Researcher: The target is riboflavin kinase from Erysipelotrichia bacterium, and the binder is a nanobody.
Target sequence: MEEKNNRLPIYETEGIVIHGRGNGKLLGMPTANLKIEDDMKLPKSGVYISRIYLDEQIFYGVTHIGRRPTIDDGKDISFETHILNFNKDIYGQKLKVQLFSKIRSIKRFAKLSSLFDQIKKDCAIAQEYWGIK
Starting binder sequence: EVQLQASGGGLVQAGGSLRLSCAASGSIFDTYIMAWYRQSPGKERELVAKSALGRTIYADSVKGRFTISNDAAKNTVDLQMNSLKPEDTAVYYCNALNPLGAYGGEEPYDVWGQGTQVTVSS

Computed backbone of the complex, before any changes:
């Protein structure tokens, strides 16, 4: 019984994978980035457990939501999803991403190695949530 | 604020080699994503190579020919350029990006060194 797959998401969006800032791949955590144009229903910034649909297959992952002010007082929204056990380039493909539990709020890091270690912990939480390795 | 100084450019014939060096005024390797970019006249600045945490990414046009490397003792990021082609002619720029704002709710920022000219003659 996979009851965890029957949980209701707190947010859902779909879109075409775009180029983000590109830094996840360099840090060993490739991400699929979606453009978010309307953030009225988007959850608060943070890291979330996520489920991903691609080509009618189901994957699991973590999604980072970030909001940064722009020079003109708007906000630049980042919606970056790392798909667990997955390292194919899917730029230009359509994804549906569902968010579930918030793993944590945004944290400040003084070092890249600390950020990388935290991302590994986030992934472990998502793996346990979904009961996967 | 870290300061960057790129050096090692020059004139070289096609097929030749050059090594660029980017010296930093402060600690870089566990704080910044280090990169080399280049810009030819009339074109936009483009990524050549990035490095962080022992990992590297290269532009397709330079894979197999260029190698980015770190020297922690000298606090430099070097770009070894082999099998140079005339299309590699450009001003090369060293860049340090602090990406931690994108993950920590702050604005990411970068620092640029002055450029060094590489000219590859046919």
């Amino acid at each position: 019984m996979e009851e965890k797959n029957n949980r209701l998401p707190i947010y859902e969006t779909e879109g075409i994978v775009i180029h983000g800032r590109g830094n996840g791949k360099l840090l060993g955590m490739p991400t699929a980035n979606l453009k978010i144009e309307d953030d009225m229903k988007l959850p608060k910034s943070g890291v979330y457990i996520s489920r991903i649909y691609l080509d009618e297959q189901i994957f699991y992952g973590v999604t980072h939501i970030g909001r940064r002010p722009t020079i003109d007082d708007g906000k630049d929204i980042s919606f970056e999803t790392h798909i667990l056990n997955f390292n194919k380039d899917i730029y230009g493909q359509k994804l549906k991403v569902q968010l579930f539990s918030k793993i944590r709020s945004i944290k400040r890091f003084a070092k890249l190695s600390s950020l990388f270690d935290q991302i590994k912990k986030d992934c472990a939480i998502a793996q346990e949530y979904w009961g996967i390795k | 604020e870290v300061q960057l100084q790129a050096s090692g450019g020059g004139l070289v014939q096609a097929g030749g080699s050059l090594r660029l060096s980017c010296a930093a005024s402060g600690s870089i390797f566990d704080t910044y994503i280090m990169a080399w970019y280049r810009q030819s006249p009339g074109k936009e600045r483009e990524l050549v190579a990035k490095s962080a945490l022992g990992r590297t990414i290269y532009a397709d046009s330079v894979k197999g020919r260029f190698t980015i490397s770190n020297d922690a003792a000298k606090n430099t990021v070097d770009l070894q350029m082999n099998s140079l082609k005339p299309e590699d002619t450009a001003v090369y720029y060293c860049n340090a990006l602090n990406p931690l704002g994108a993950y920590g709710g702050e604005e990411p920022y970068d620092v640029w060194g002055q450029g060094t000219q590489v000219t590859v003659s046919s």
Everything said here about structure or binding is a structure-based prediction; none of it has been measured. Take the first mutant, which combines I57L, P99I and P108G. Is there any binding benefit from these three mutations?

Modeller: Yes, a predicted benefit for I57L, P99I and P108G together, so this mutant becomes the parent. Numbering simply runs along each chain as shown. In CDR2, the binder's I57 lies against the target's K25 and L26, while L57 makes only light contact with G22 and L26. In CDR3, P99 touches the target's L112, and I99 reaches both L112 and L115. P108 loses its contact with the target's R68, leaving G108 grazing R21. The extra greasy contact from I99 may help, but the binder also shifts its pose and the three mutations were not separated, so none can take the credit.

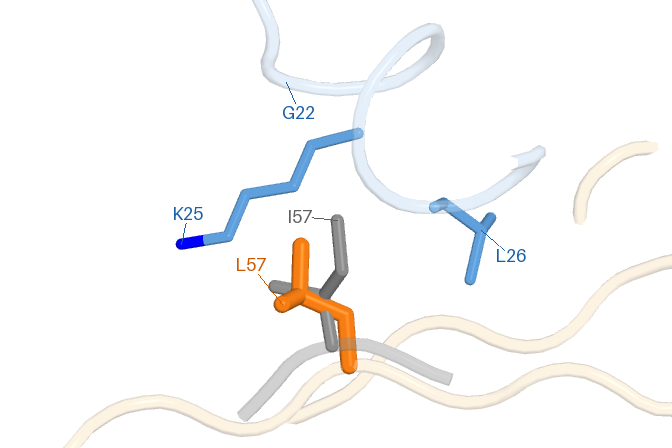
Close-up of I57L near the target's G22, K25 and L26, with the old side chain in gray, the new one in orange and the target's residues in blue. The close-ups each come from a single predicted structure, whose polar contacts are dashed; some don't hold up in repeat predictions, and the text doesn't count them.

Researcher: On that parent, I99W and L100Q change two neighbours in CDR3. Would this mutant be preferred for engaging the target?

Modeller: No; with I99W and L100Q, neither version is predicted to bind better, and the parent stays. I99 sits against the target's L112 and L115. The larger W99 keeps both and adds N23 and L27. Q100 holds the contact with the target's R108 that L100 had, and its side chain gains a hydrogen bond to the backbone of F109. Elsewhere, the binder's G104 and E106 lose hydrogen bonds to the backbones of N23 and R21. The likely reading is that the gains and losses offset each other.

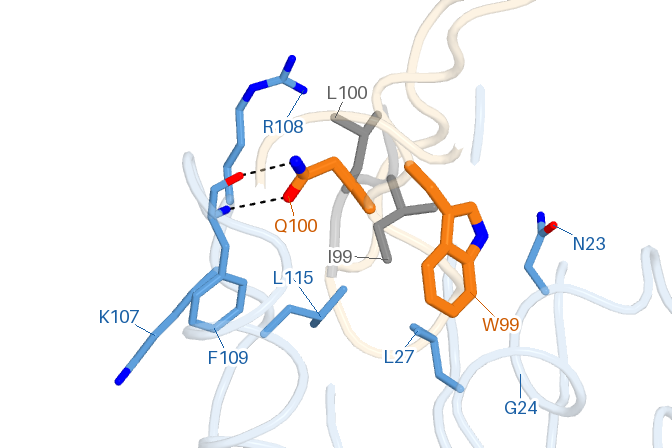
Close-up of I99W and L100Q beside the target's N23, G24, L27, K107, R108, F109 and L115.

Researcher: Now a single mutation in CDR1, D30N, which removes a negative charge. Is binding worse or better?

Modeller: Neither; D30N is predicted to leave binding unchanged, and the parent stays. D30 lies by the target's K111 and S113 and hydrogen-bonds with L112 and S113. N30 keeps contact with K111 and the same backbone pairing with L112, and its side chain still hydrogen-bonds to S113 and to the backbones of L112 and S113. Asparagine is close in size and also polar, which probably explains why the charge is not missed here.

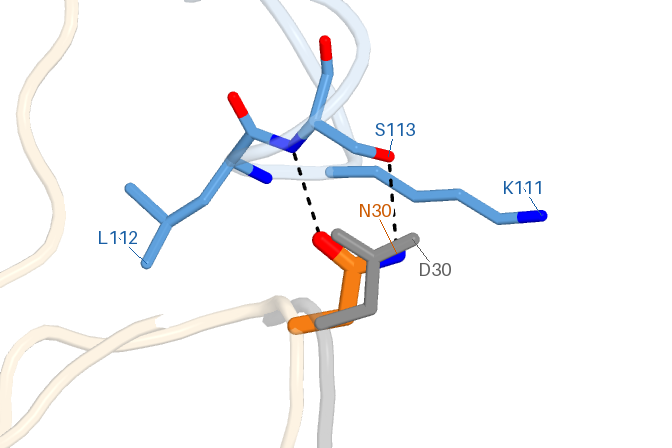
Close-up of D30N with the target's K111, L112 and S113.

Researcher: In CDR2, L53Y swaps a greasy side chain for a larger aromatic one with a hydroxyl. Is the mutant worth making if the goal is tighter binding?

Modeller: No, L53Y probably binds worse by this prediction, so L53 stays. L53 nestles against the target's L27, L112 and S113. Y53 keeps S113 and picks up F116, but loses both leucines. The new aromatic neighbour does not seem to repay that loss, perhaps because tyrosine is too bulky to settle where leucine did.

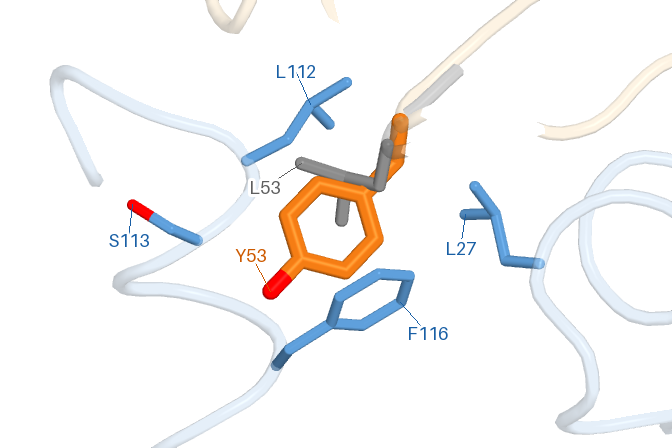
Close-up of L53Y facing the target's L27, L112, S113 and F116.

Researcher: Next come three CDR3 mutations together: L97F, G105D and E107G. Does the binder bind the target better with them?

Modeller: No, about the same is the prediction for L97F, G105D and E107G, and the parent is kept. F97 touches the target's R21 just as L97 did. G105 makes little contact, whereas D105 meets G20 and R21 and its side chain hydrogen-bonds to the backbone of R21. It also brings a second negative charge near the target's E80. E107 rests on the target's G66 and R68, and G107 gives up nearly all of that. New contacts at 105 may be balanced by the repulsion and by the loss at 107.

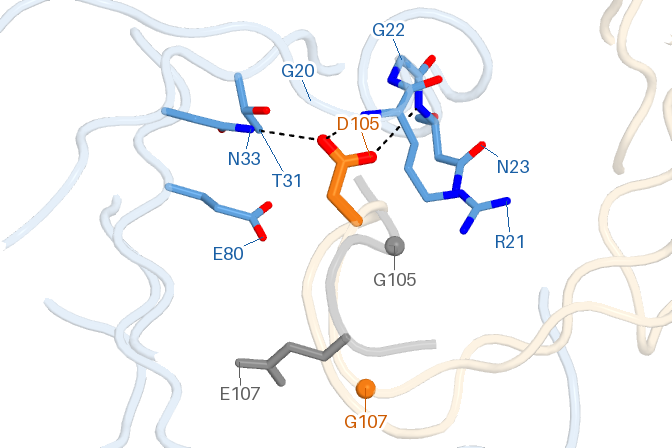
Close-up of G105D and E107G with the target's G20, R21, G22, N23, T31, N33 and E80.

Researcher: I33S in CDR1, T56S in CDR2 and G104S in CDR3 all trim or add small polar groups. Any binding benefit?

Modeller: None; I33S, T56S and G104S together are a large predicted liability, and the parent stands. In the parent, I33 lies on the target's N23, T56 just reaches L26, and G104 hydrogen-bonds through its backbone to N23. The model cannot place the mutant reliably on the target, so there are no new contacts to compare. The contacts therefore cannot explain the drop or show which mutation causes it.

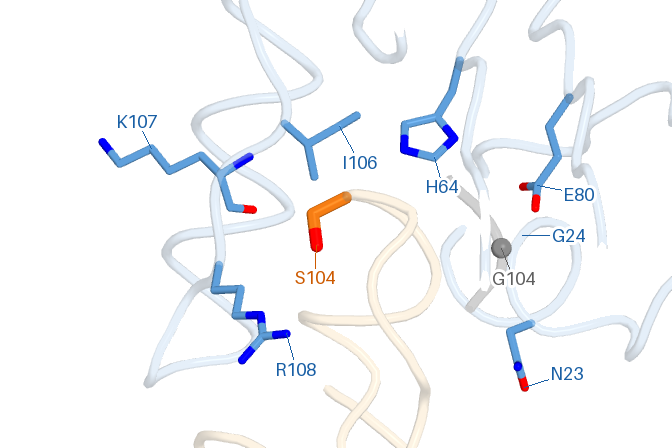
Close-up of G104S, with the mutant laid onto the parent's pose, near the target's N23, G24, H64, E80, I106, K107 and R108.

Researcher: Consider D30L in CDR1 with G104T and D110N in CDR3. Would this mutant be preferred over the parent?

Modeller: No, the parent is predicted to bind better than the D30L, G104T and D110N mutant. L30 keeps the backbone pairing with the target's L112 but loses the side-chain hydrogen bonds that D30 makes around L112 and S113. T104 trades a backbone hydrogen bond to N23 for contact and a hydrogen bond with E80. D110 forms a salt bridge with the target's R21, and N110, being uncharged, cannot. The lost polar and charged contacts plausibly outweigh the gain at E80, though the mutations' shares cannot be separated.

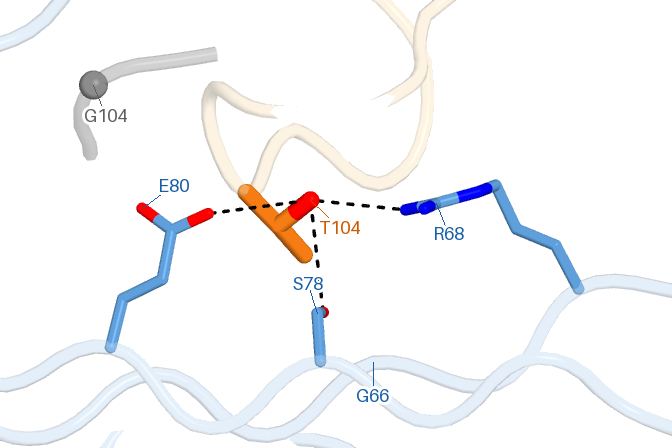
Close-up of G104T, with the old binder laid onto the new pose, near the target's G66, R68, S78 and E80.

Researcher: D30N returns, this time with Y103S in CDR3, which cuts a large aromatic side chain down to a small one. Is binding worse or better?

Modeller: Better, by prediction, so D30N and Y103S are both carried into the new parent. N30 again keeps its hydrogen bonds with the target's L112 and S113. Y103 lies against V47, V62, I119 and D122 and hydrogen-bonds to D122. S103 gives all that up for slight contact with residues such as I65, G66 and I106. Meanwhile, the binder's L100 gains contact with the target's F109 and K111. Since D30N alone was neutral on this same parent, the gain points to Y103S or to the pairing; a smaller side chain may let the loop settle closer.

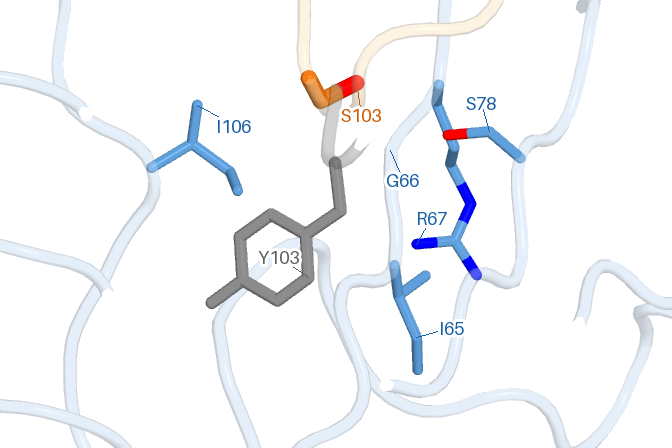
Close-up of Y103S, with the old binder laid onto the new pose, near the target's I65, G66, R67, S78 and I106.

Researcher: On the new parent, G105I puts a greasy, branched side chain in CDR3 where there was none. Is it worth making?

Modeller: Yes, likely worth it: G105I is predicted to bind better and becomes the parent. G105 offers the target only a backbone hydrogen bond to N23. I105 keeps that, adds another to E80, and rests its side chain on G24 and T31. The neighbouring E106 also gains side-chain hydrogen bonds to the backbones of G22 and N23. The added nonpolar surface probably contributes, and no other mutation shares the credit.

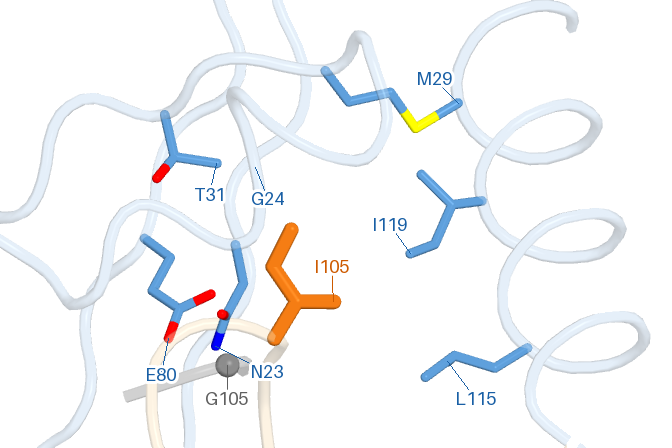
Close-up of G105I with the target's N23, G24, M29, T31, E80, L115 and I119.

Researcher: Staying in CDR3, I105L and E106S are made together. Does the binder bind better?

Modeller: No, worse is the prediction for I105L with E106S, so I105 and E106 remain. L105 keeps the backbone hydrogen bond to the target's N23 but loses the one to E80, and it moves from G24 and T31 to I119. E106 makes a web of side-chain hydrogen bonds to the backbones of R21, G22, N23 and G24. S106 has none of these, only hydrogen bonds to E80. Serine is probably too short to replace glutamate's reach, although I105L may share the blame.

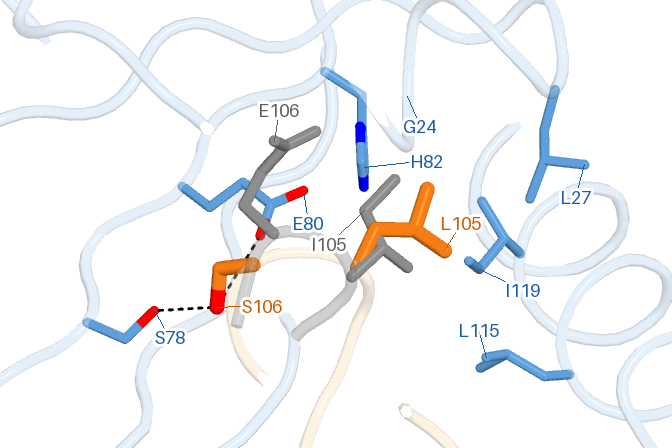
Close-up of I105L and E106S with the target's G24, L27, S78, E80, H82, L115 and I119.

Researcher: E106I isolates that second position and makes it greasy. Any benefit?

Modeller: None; E106I alone is a large predicted liability, and the parent keeps E106. I106 sits against the target's S78 and E80, and every hydrogen bond E106 made with R21, G22, N23, G24 and E80 is gone. Isoleucine's side chain cannot hydrogen-bond, which fits the size of the drop. New contacts from the binder's L53 and E107 do not make up for it.

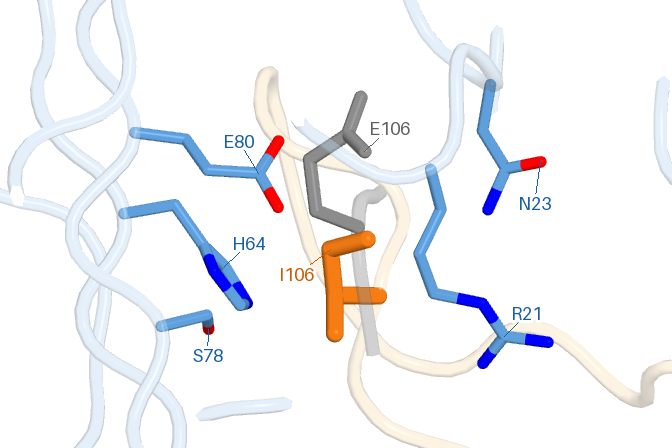
Close-up of E106I, with the old binder laid onto the new pose, near the target's R21, N23, H64, S78 and E80.

Researcher: I33T in CDR1 keeps a branched side chain but makes it smaller and more polar. Would it be preferred?

Modeller: No, the parent is predicted to bind better than the I33T mutant. I33 lies against the target's N23, while T33 only skims N23 and L112. The binder's T31 and R55 pick up hydrogen bonds, but N30 and K50 each lose one. The loss of nonpolar surface at 33 is a likely cause.

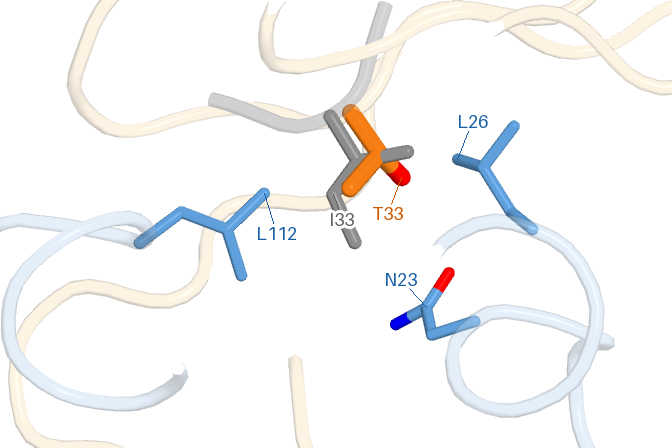
Close-up of I33T with the target's N23, L26 and L112.

Researcher: N30V in CDR1 comes with R55W in CDR2. Is binding worse or better?

Modeller: Worse, by prediction, with N30V and R55W together, so neither is kept. V30 still touches the target's K111 and pairs with L112 through the backbone, but the side-chain hydrogen bonds to L112 and S113 vanish, since valine's side chain cannot make them. W55 covers the same L26 and L27 that R55 does. That makes N30V the likelier culprit, without clearing R55W.

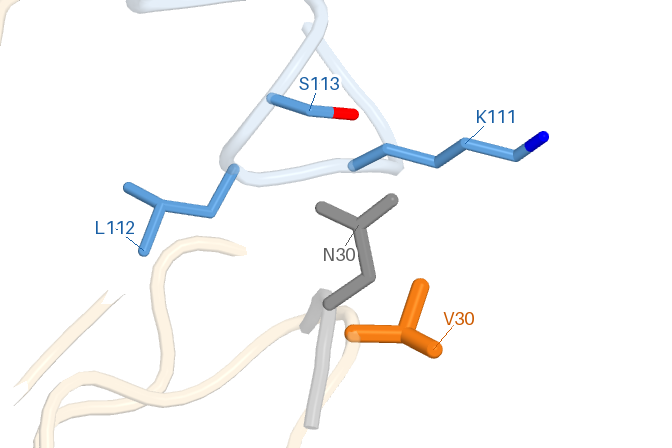
Close-up of N30V with the target's K111, L112 and S113.

Researcher: Three CDR3 mutations next: I99P, G101S and D110N. Is this mutant worth making?

Modeller: No, the I99P, G101S and D110N mutant is predicted to bind far worse, and the parent holds. P99 still meets the target's L112 and L115, and S101 grazes R108 as G101 did. The clearest loss is at 110, where N110 drops the salt bridge with the target's R21. That loss may contribute, but the contacts do not fully account for so large a fall, and the mutations are not separated.

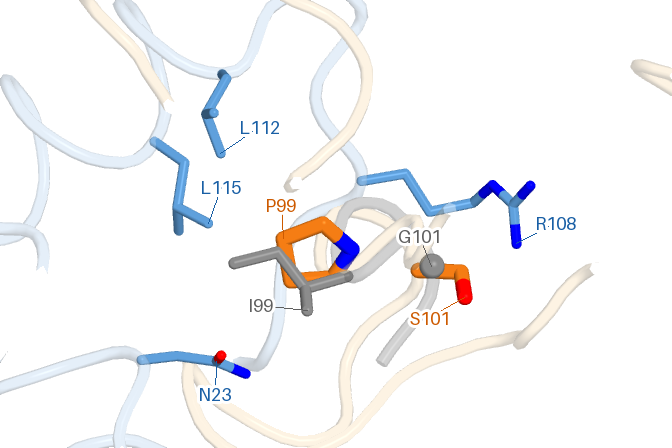
Close-up of I99P and G101S with the target's N23, R108, L112 and L115.

Researcher: L53R in CDR2 joins S103D and D110E in CDR3, all adding or keeping charge. Does the binder bind better?

Modeller: No, worse is the prediction for L53R, S103D and D110E, despite a richer set of contacts. R53 keeps the target's L112, S113 and F116 and adds L27. S103 touches only I106; D103 keeps that and gains a salt bridge with the target's R104. E110 preserves the salt bridge with R21. These contacts do not explain the result, and no single mutation can be blamed.

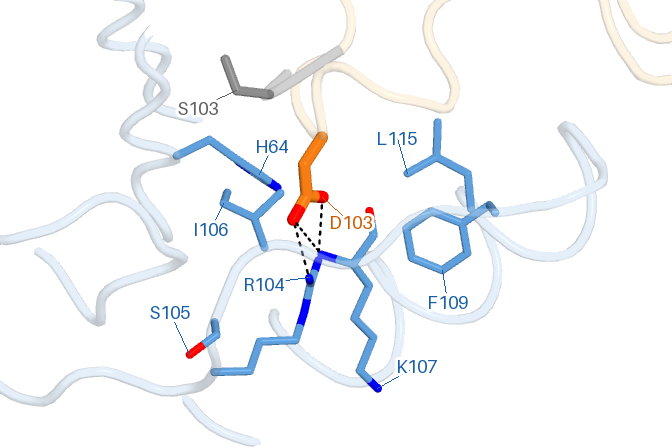
Close-up of S103D with the target's H64, R104, S105, I106, K107, F109 and L115.

Researcher: K50E reverses a charge in CDR2, and G104S comes with it in CDR3. Any benefit?

Modeller: None; K50E with G104S is a predicted liability, so the parent is unchanged. K50 hydrogen-bonds to the target's N23 and to the backbone of R21, and touches L26, even though its positive charge sits near R21's. E50 keeps only L26. S104 gains contact with H64 and a hydrogen bond to E80, while the binder's L100 loses its contacts with F109. Losing K50's hydrogen bonds probably matters more than easing the like charges, but the two mutations are not separated.

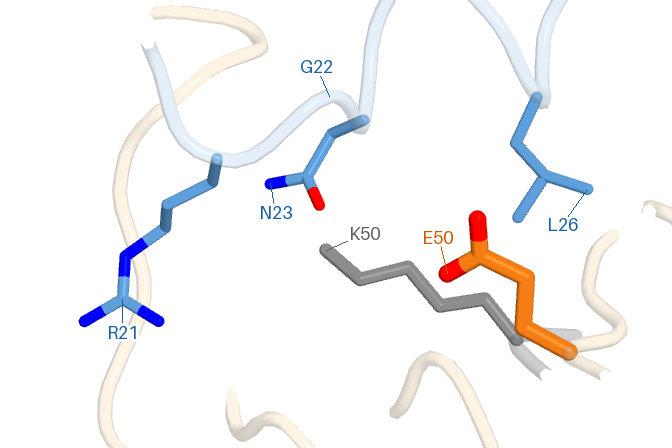
Close-up of K50E with the target's R21, G22, N23 and L26.

Researcher: Which design stands as the overall best, and what does it carry?

Modeller: The G105I mutant, predicted to bind far better than the starting design. It carries D30N, I57L, P99I, Y103S, G105I and P108G.
Final binder sequence: EVQLQASGGGLVQAGGSLRLSCAASGSIFNTYIMAWYRQSPGKERELVAKSALGRTLYADSVKGRFTISNDAAKNTVDLQMNSLKPEDTAVYYCNALNILGASGIEEGYDVWGQGTQVTVSS

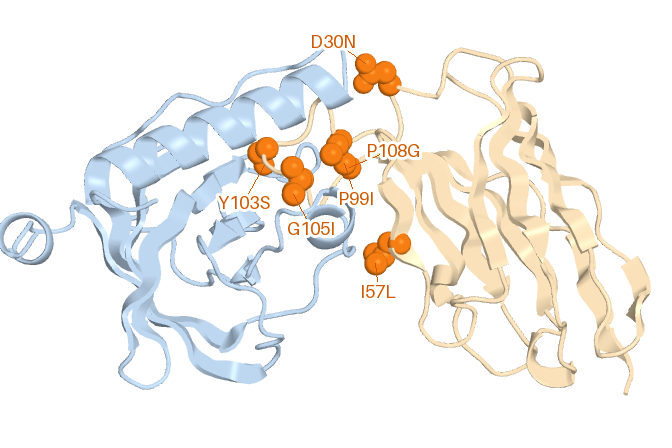
The whole final complex, with the target in pale blue, the binder in pale orange and the side chains that differ from the start as orange spheres.

Researcher: So what does this target want from a binder?

Modeller: The predictions favor greasy side chains at three places. I33 should stay nonpolar: I33T alone is worse, and I33S falls in a losing group. L53 should stay leucine, since L53Y alone is worse and L53R does not rescue its group. I99 suits L112 and L115; tryptophan seems tolerated there, while proline appears only in a losing group.

Polar contacts matter just as much. E106 looks the most demanding, because its side chain reaches the backbones of R21 through G24 and E106I alone is far worse. Position 30 accepts aspartate or asparagine, but leucine and valine appear only in losing groups. K50 and D110 are best kept for their contacts with N23 and R21, though their replacements were never tested alone.

In the rest of CDR3, isoleucine at 105 is the clearest single gain, and a small serine at 103 looks better than tyrosine. Glycine at 104 is the cautious choice, as serine and threonine there occur only in losing groups. Above all, avoid trading E106's hydrogen bonds for grease, and don't assume that more contacts or charges mean tighter predicted binding.